Scientist: The target is a sporulation domain protein from an unclassified Thiocapsa: MPTSTTGKGFAVQVGSFKRAADAERLKAELALLGISSRVEVATVPGGDTYHRVRTGPYADKAAVEKVRALLKRNGKDAMTIPIK

The starting nanobody, numbered sequentially, is: QVQLVESGGGSVQAGGSLRLSCVASGDTVSKYNIGWFRQAPGKEREGVAALISRDGRTYYADSVKGRFTVSLDNAKNTVYLQMNSLKPEDTALYYCAATQFREFPWSDSSQYAYWGQGTQVTVSA

Predicted structure:
Amino acid sequence: MPTSTTGKGFAVQVGSFKRAADAERLKAELALLGISSRVEVATVPGGDTYHRVRTGPYADKAAVEKVRALLKRNGKDAMTIPIK
Amino acid sequence: QVQLVESGGGSVQAGGSLRLSCVASGDTVSKYNIGWFRQAPGKEREGVAALISRDGRTYYADSVKGRFTVSLDNAKNTVYLQMNSLKPEDTALYYCAATQFREFPWSDSSQYAYWGQGTQVTVSA
């Protein structure tokens, strides 16, 4: 039976901000921890924009849990985002 | 990924009631913290109410406390906003939004990753 999968892996979102400068500050903090990240701009219904700081992609949940553990140890909350 | 669709908006006279629905699909709504936001023309989006799924706690803006109630129906995968004693100042486009962040200001819209399209509530004097 063919397997229909949607996942290319996972991203981890570490923060989201109304102002770009705040997102860039978090990205810089992550770089100091050795974590490469990017700022993705999202427009939501109603037209508001948010600057989301994401890292990855990661191939599987084990890789995600490693980065989440590092983030938690350094006081960072995180949210796992499946990638289509 | 969860998708959210609001419904239940409409026009009502001051003092009336409406119940908004936020129906989730693609995932189980109870895995998320759900917030209700509203935006009147020319104003910034503001938090109205939130439900923290982990412990069931609810939060309300001061302007709606005692009039609005948020609740969850797991069987229907739906979060409701019951709005009583409506005032013209409640006129706005109402959005539901979802996040899995655990430590966040409930009323900060930037913390929510998934958003519905909005449902209009109009309260006439």

All complexes here are models, and every binding outcome is a prediction drawn from them.

The first variant is Glu103→Leu, in the binder's CDR3. The glutamate's backbone hydrogen-bonds to target Asp77. What happens?

Colleague: Computed binding holds about level, so the starting design remains the reference. Leucine makes no lasting contact, which suggests the glutamate contributes little overall.

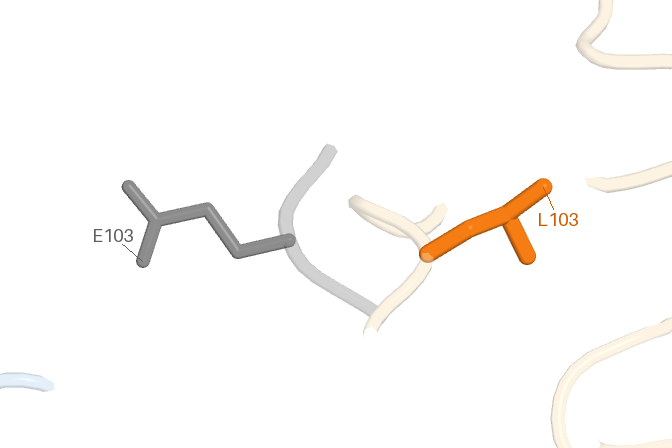
Glu103→Leu with the old binder overlaid on the new pose, old side chain gray and new orange; target residues, blue elsewhere, are too distant to appear. Only one of the repeated predictions is pictured each time, with dashes for its possible hydrogen bonds; the discussion ignores those that don't recur across predictions.

Scientist: What about Gln111→Thr/Tyr114→Ile, both in CDR3? The glutamine hydrogen-bonds to target Ser16's backbone, and the tyrosine grazes target Ile81.

Colleague: Computed binding goes down sharply, and the binder cannot be placed reliably. Threonine may be too short to reach Ser16, but either edit could be responsible.

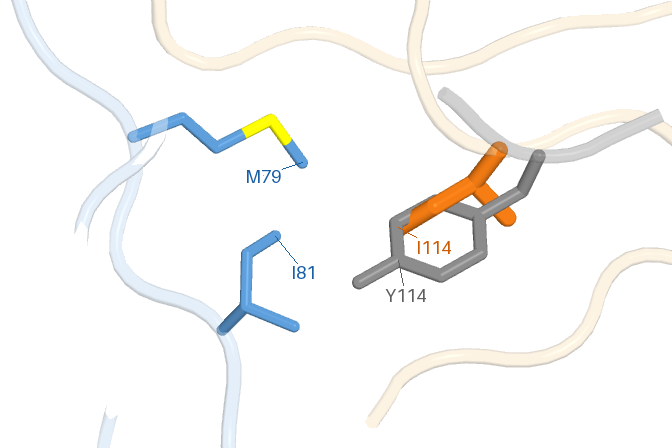
Tyr114→Ile beside target Met79 and Ile81.

Scientist: Next is Phe101→Tyr/Ser110→Leu in CDR3. The phenylalanine rests on target Gln13, Val14, Asp77, Ala78 and Met79. The serine hydrogen-bonds to target Ser16 through both backbone and side chain, and touches Phe17 and Tyr50.

Colleague: The pair sends computed binding down. Tyr101 bonds to target Gln13's backbone but leaves Val14, and binder Tyr95 gains a bond to target Gly46. Leu110 reaches target Lys18, yet its side chain cannot hydrogen-bond, and binder Gln111 also releases Ser16. Those lost bonds may outweigh the gains.

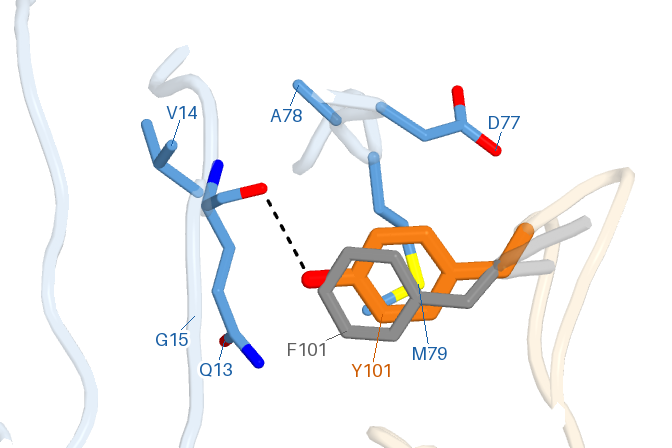
Phe101→Tyr among target Gln13, Val14 and Asp77 through Met79.

Scientist: And Phe101→Met alone, replacing the ring on that same patch?

Colleague: Computed binding goes up, and this becomes the reference. Methionine keeps target Asp77, Ala78 and Met79 while giving up Gln13 and Val14. A flexible hydrophobic chain probably fits more comfortably than a rigid ring.

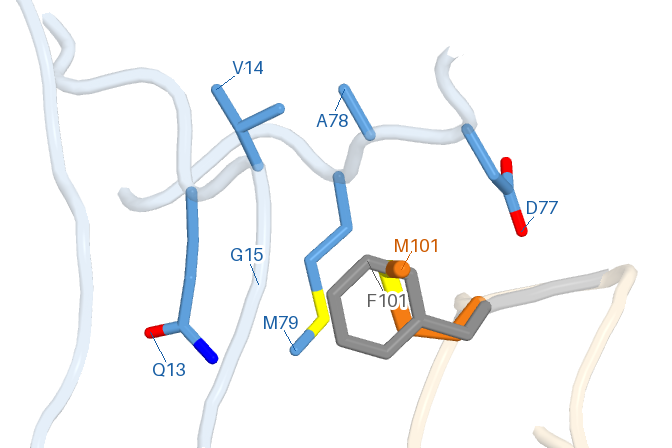
Phe101→Met near target Gln13, Val14 and Asp77 through Met79.

Scientist: Thr99 in CDR3 only brushes target Met79. How does Thr99→Tyr fare?

Colleague: It takes computed binding far down. Tyrosine settles against Met79, and binder Tyr112 gains a backbone bond to target Arg52, but binder Met101 and Arg102 both lose target Asp77. The bulk may displace that stretch of loop.

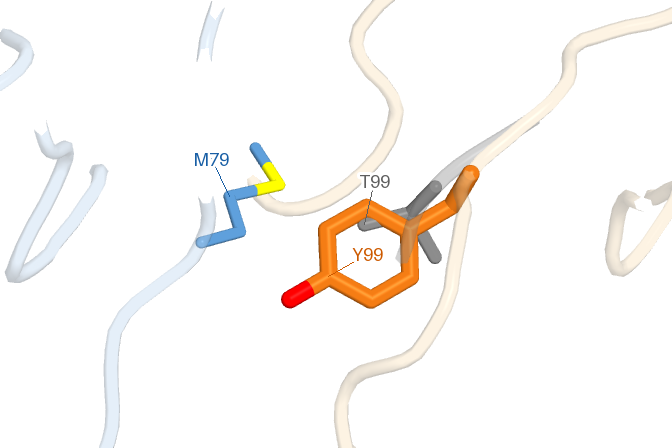
Thr99→Tyr beside target Met79.

Scientist: Ala113, also in CDR3, touches target Met79. What does Ala113→Ile do?

Colleague: Up goes computed binding, so Ile113 joins Met101 in the reference. Isoleucine contacts both Met79 and target Arg52, and binder Tyr112's backbone now bonds to that arginine. The larger aliphatic group likely fills space that alanine leaves empty.

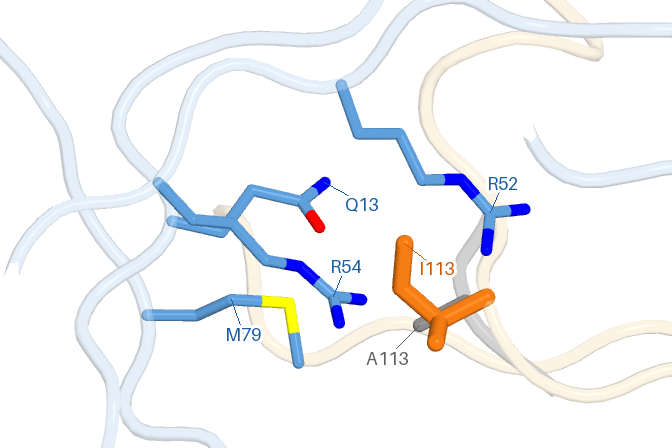
Ala113→Ile among target Gln13, Arg52, Arg54 and Met79.

Scientist: Consider Gln100→Leu/Ile113→Trp in CDR3. Both existing residues lie against target Met79, and the isoleucine also meets target Arg52.

Colleague: Computed binding goes down steeply. Both replacements keep Met79, but Trp113 trades Arg52 for target Ile81, and binder Glu103 stops nestling against target Asp77. Tryptophan may be oversized, though this pair cannot separate the edits.

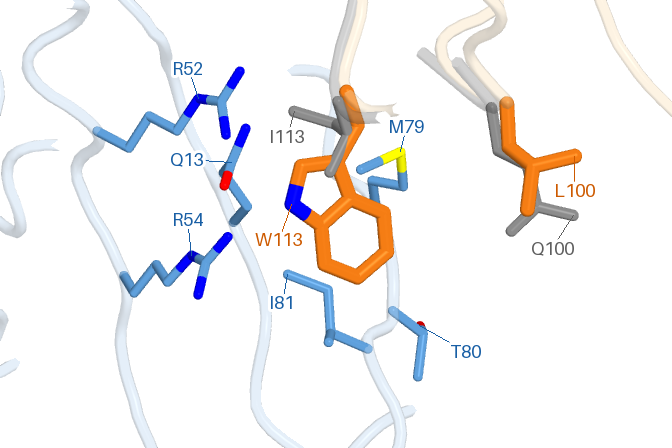
Gln100→Leu/Ile113→Trp near target Arg52, Met79 and Ile81.

Scientist: How about Met101→Leu/Ser109→Val? The methionine covers target Asp77 through Met79, and the CDR3 serine hydrogen-bonds to target Tyr50.

Colleague: Computed binding goes down a long way, with no dependable pose. Valine lacks serine's hydroxyl, and branched leucine is less adaptable than methionine. Either might matter.

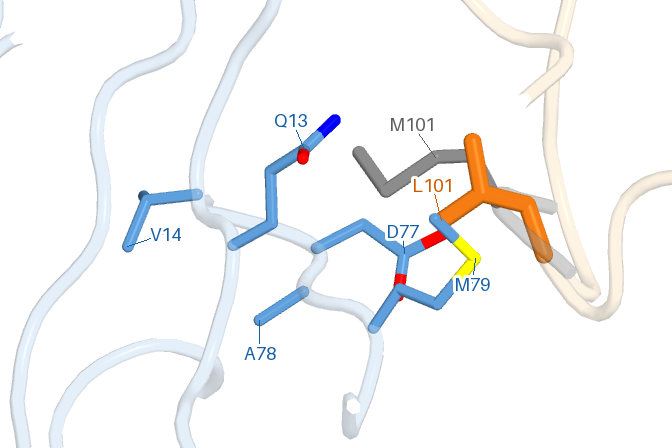
Met101→Leu near target Gln13, Val14 and Asp77 through Met79.

Scientist: Then comes Ile52→Arg/Glu103→Tyr. Binder Ile52, in CDR2, has no persistent target contact. Glu103 lies against target Asp77 and bonds to it through its backbone.

Colleague: Together they send computed binding up, and both enter the reference. The binder's new Arg52 makes no steady contact either, while Tyr103 preserves both interactions with Asp77. Removing a negative charge beside aspartate while keeping contact could help, but neither edit can be credited alone.

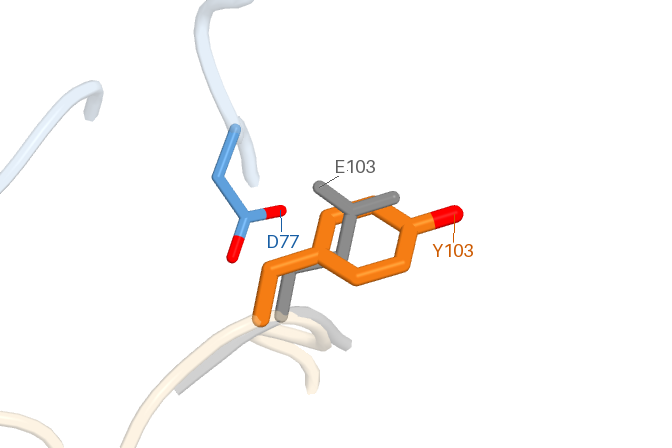
Glu103→Tyr beside target Asp77.

Scientist: What if Ile113→Leu reshapes the side chain lying on target Arg52 and Met79?

Colleague: Computed binding is essentially unchanged, and the reference keeps isoleucine. Leucine retains both contacts and adds target Ile81, while binder Gln1 loses target Pro82. Either medium-sized aliphatic shape seems to fit.

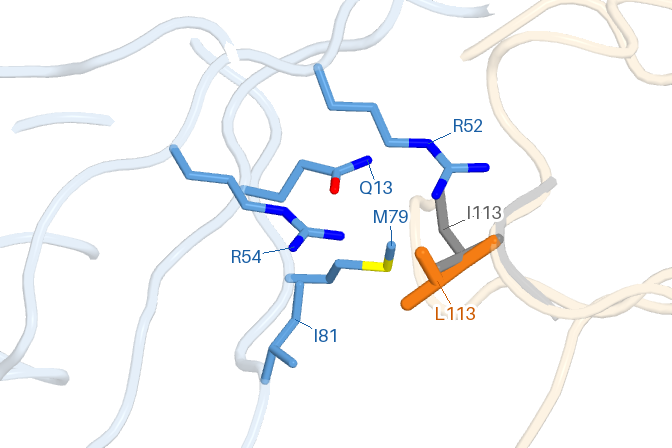
Ile113→Leu among target Arg52, Met79 and Ile81.

Scientist: Now take Met101→Phe/Arg102→Ser. In this reference, methionine touches target Val14 as well as Asp77 through Met79. The CDR3 arginine's backbone bonds to Asp77.

Colleague: Computed binding goes down heavily. Serine keeps the backbone bond, phenylalanine adds target Gln13, and binder Tyr114 gains target Met79. The contacts don't explain the drop.

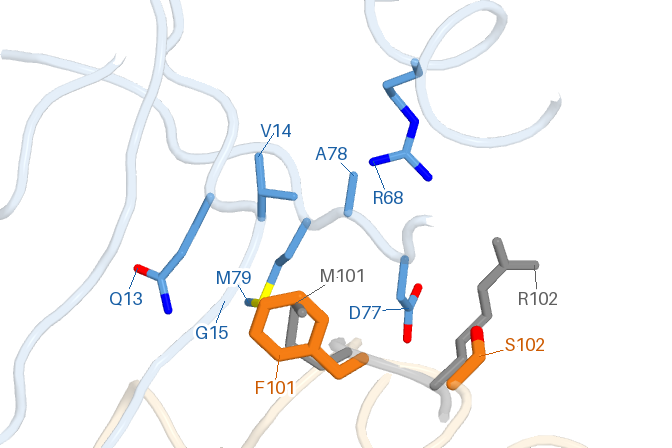
Met101→Phe/Arg102→Ser near target Gln13, Arg68 and Asp77 through Met79.

Scientist: And Met101→Tyr by itself, at that site by target Val14 and Met79?

Colleague: The result is a large move down in computed binding. Tyrosine keeps target Asp77 through Met79 but loses Val14, and binder Gln1 leaves target Pro82. A rigid ring with a polar tip probably suits this patch poorly.

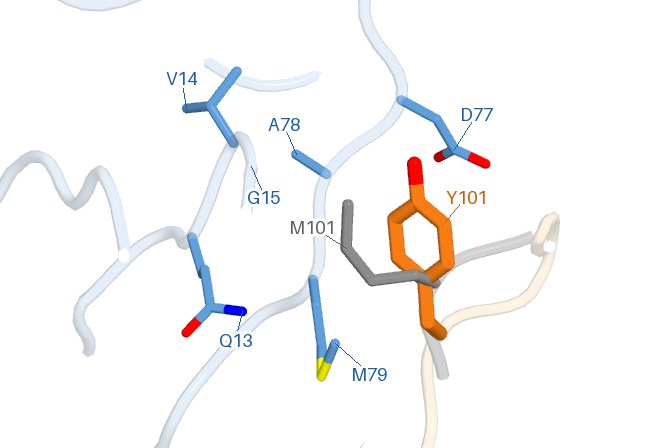
Met101→Tyr near target Val14 and Asp77 through Met79.

Scientist: What of Arg102→Ser/Ser110→Lys? The arginine's backbone holds target Asp77, while the serine bonds to target Ser16 and touches Phe17 and Tyr50.

Colleague: Computed binding goes far down, and the model finds no trustworthy arrangement. Lysine could crowd the serine's site and bring positive charge near target Lys18 and Arg19, but losing binder Arg102 may also contribute.

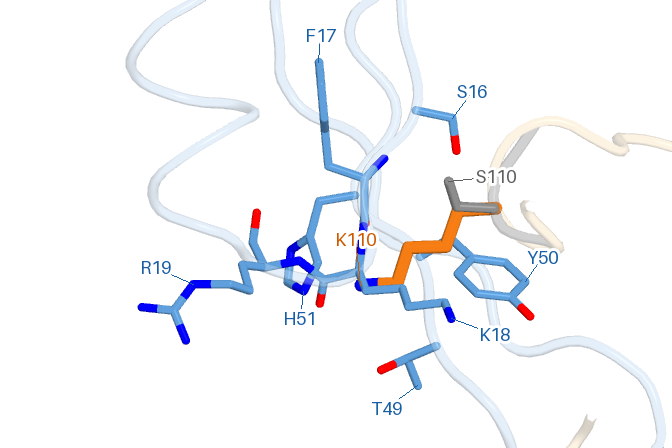
Ser110→Lys overlaid on the reference pose, near target Ser16, Phe17, Lys18, Arg19 and Tyr50.

Scientist: Gln100→Gly removes a side chain that leans on target Met79. What follows?

Colleague: Computed binding stays about where it is, and the reference keeps glutamine. Glycine merely skims target Ala78 and Met79, and binder Gln1 loses target Pro82. Neither lost contact appears essential.

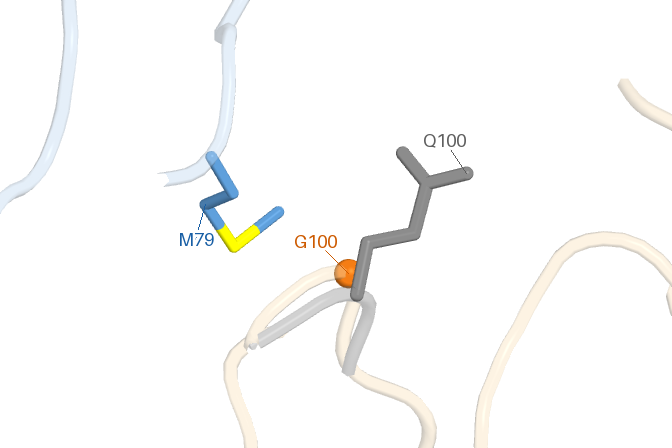
Gln100→Gly beside target Met79.

Scientist: How does Ile113→Trp do alone, replacing the contact with target Arg52 and Met79?

Colleague: It drives computed binding down sharply. Tryptophan touches target Gln13, Met79 and Ile81 but again loses Arg52, and binder Gln1 leaves target Pro82. Isoleucine and leucine both keep Arg52, so the big ring probably fits badly. It could account for the earlier drop alongside Leu100.

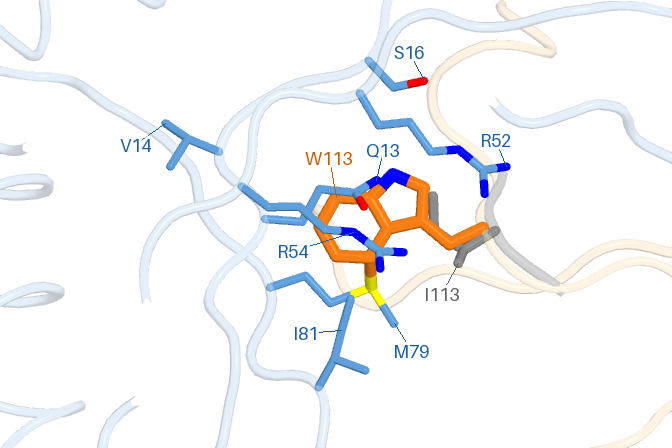
Ile113→Trp among target Gln13, Arg52, Met79 and Ile81.

Scientist: And Met101→Phe alone, where methionine meets target Val14 and Asp77 through Met79?

Colleague: Computed binding goes down. Phenylalanine adds target Gln13 and binder Tyr114 gains Met79, while binder Gln1 loses target Pro82. Flexibility again seems to count for more than reach. The drop is smaller than with Arg102→Ser included, suggesting that the arginine's side chain helps.

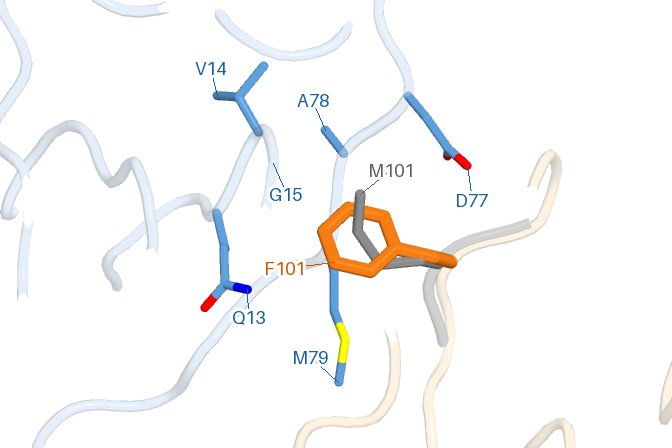
Met101→Phe among target Gln13, Val14 and Asp77 through Met79.

Scientist: Which design comes out best overall?

Colleague: The one carrying Ile52→Arg/Phe101→Met/Glu103→Tyr/Ala113→Ile. Its computed binding is far above the start's, and its interface is confidently predicted: QVQLVESGGGSVQAGGSLRLSCVASGDTVSKYNIGWFRQAPGKEREGVAALRSRDGRTYYADSVKGRFTVSLDNAKNTVYLQMNSLKPEDTALYYCAATQMRYFPWSDSSQYIYWGQGTQVTVSA

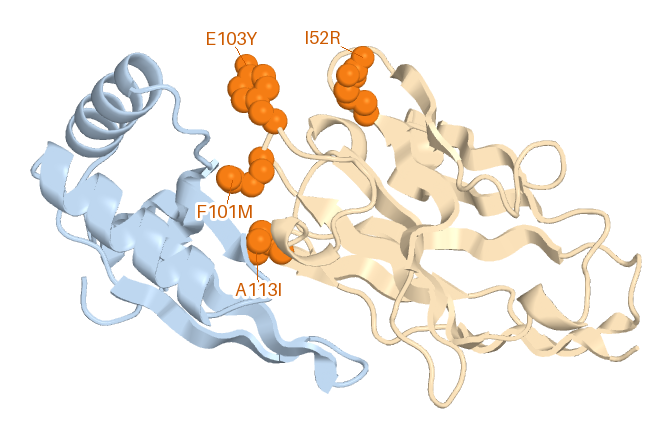
The final complex, target pale blue and binder pale orange, with side chains that differ from the start as orange spheres.

Scientist: So what does this target want from a binder?

Colleague: The predictions favor well-fitted hydrophobic side chains around target Met79: flexible methionine at binder position 101, and isoleucine or leucine at 113, reaching target Arg52. Binder positions 102 and 103 hold target Asp77 through their backbones. Arginine is preferred at 102, while Tyr103 is supported only together with the CDR2 arginine. Position 100 tolerates losing its side chain.

The models also favor keeping binder Ser109, Ser110 and Gln111, which hydrogen-bond to target Tyr50 and Ser16, though each is only ever changed alongside another edit. In the framework, left unedited, Arg45 forms a salt bridge with target Asp48, and Tyr95, Trp115 and Gln117 gather around target Pro45.

The predictions disfavor tyrosine at binder position 99, phenylalanine or tyrosine at 101, and tryptophan at 113. Around target Met79, fit appears to matter more than bulk.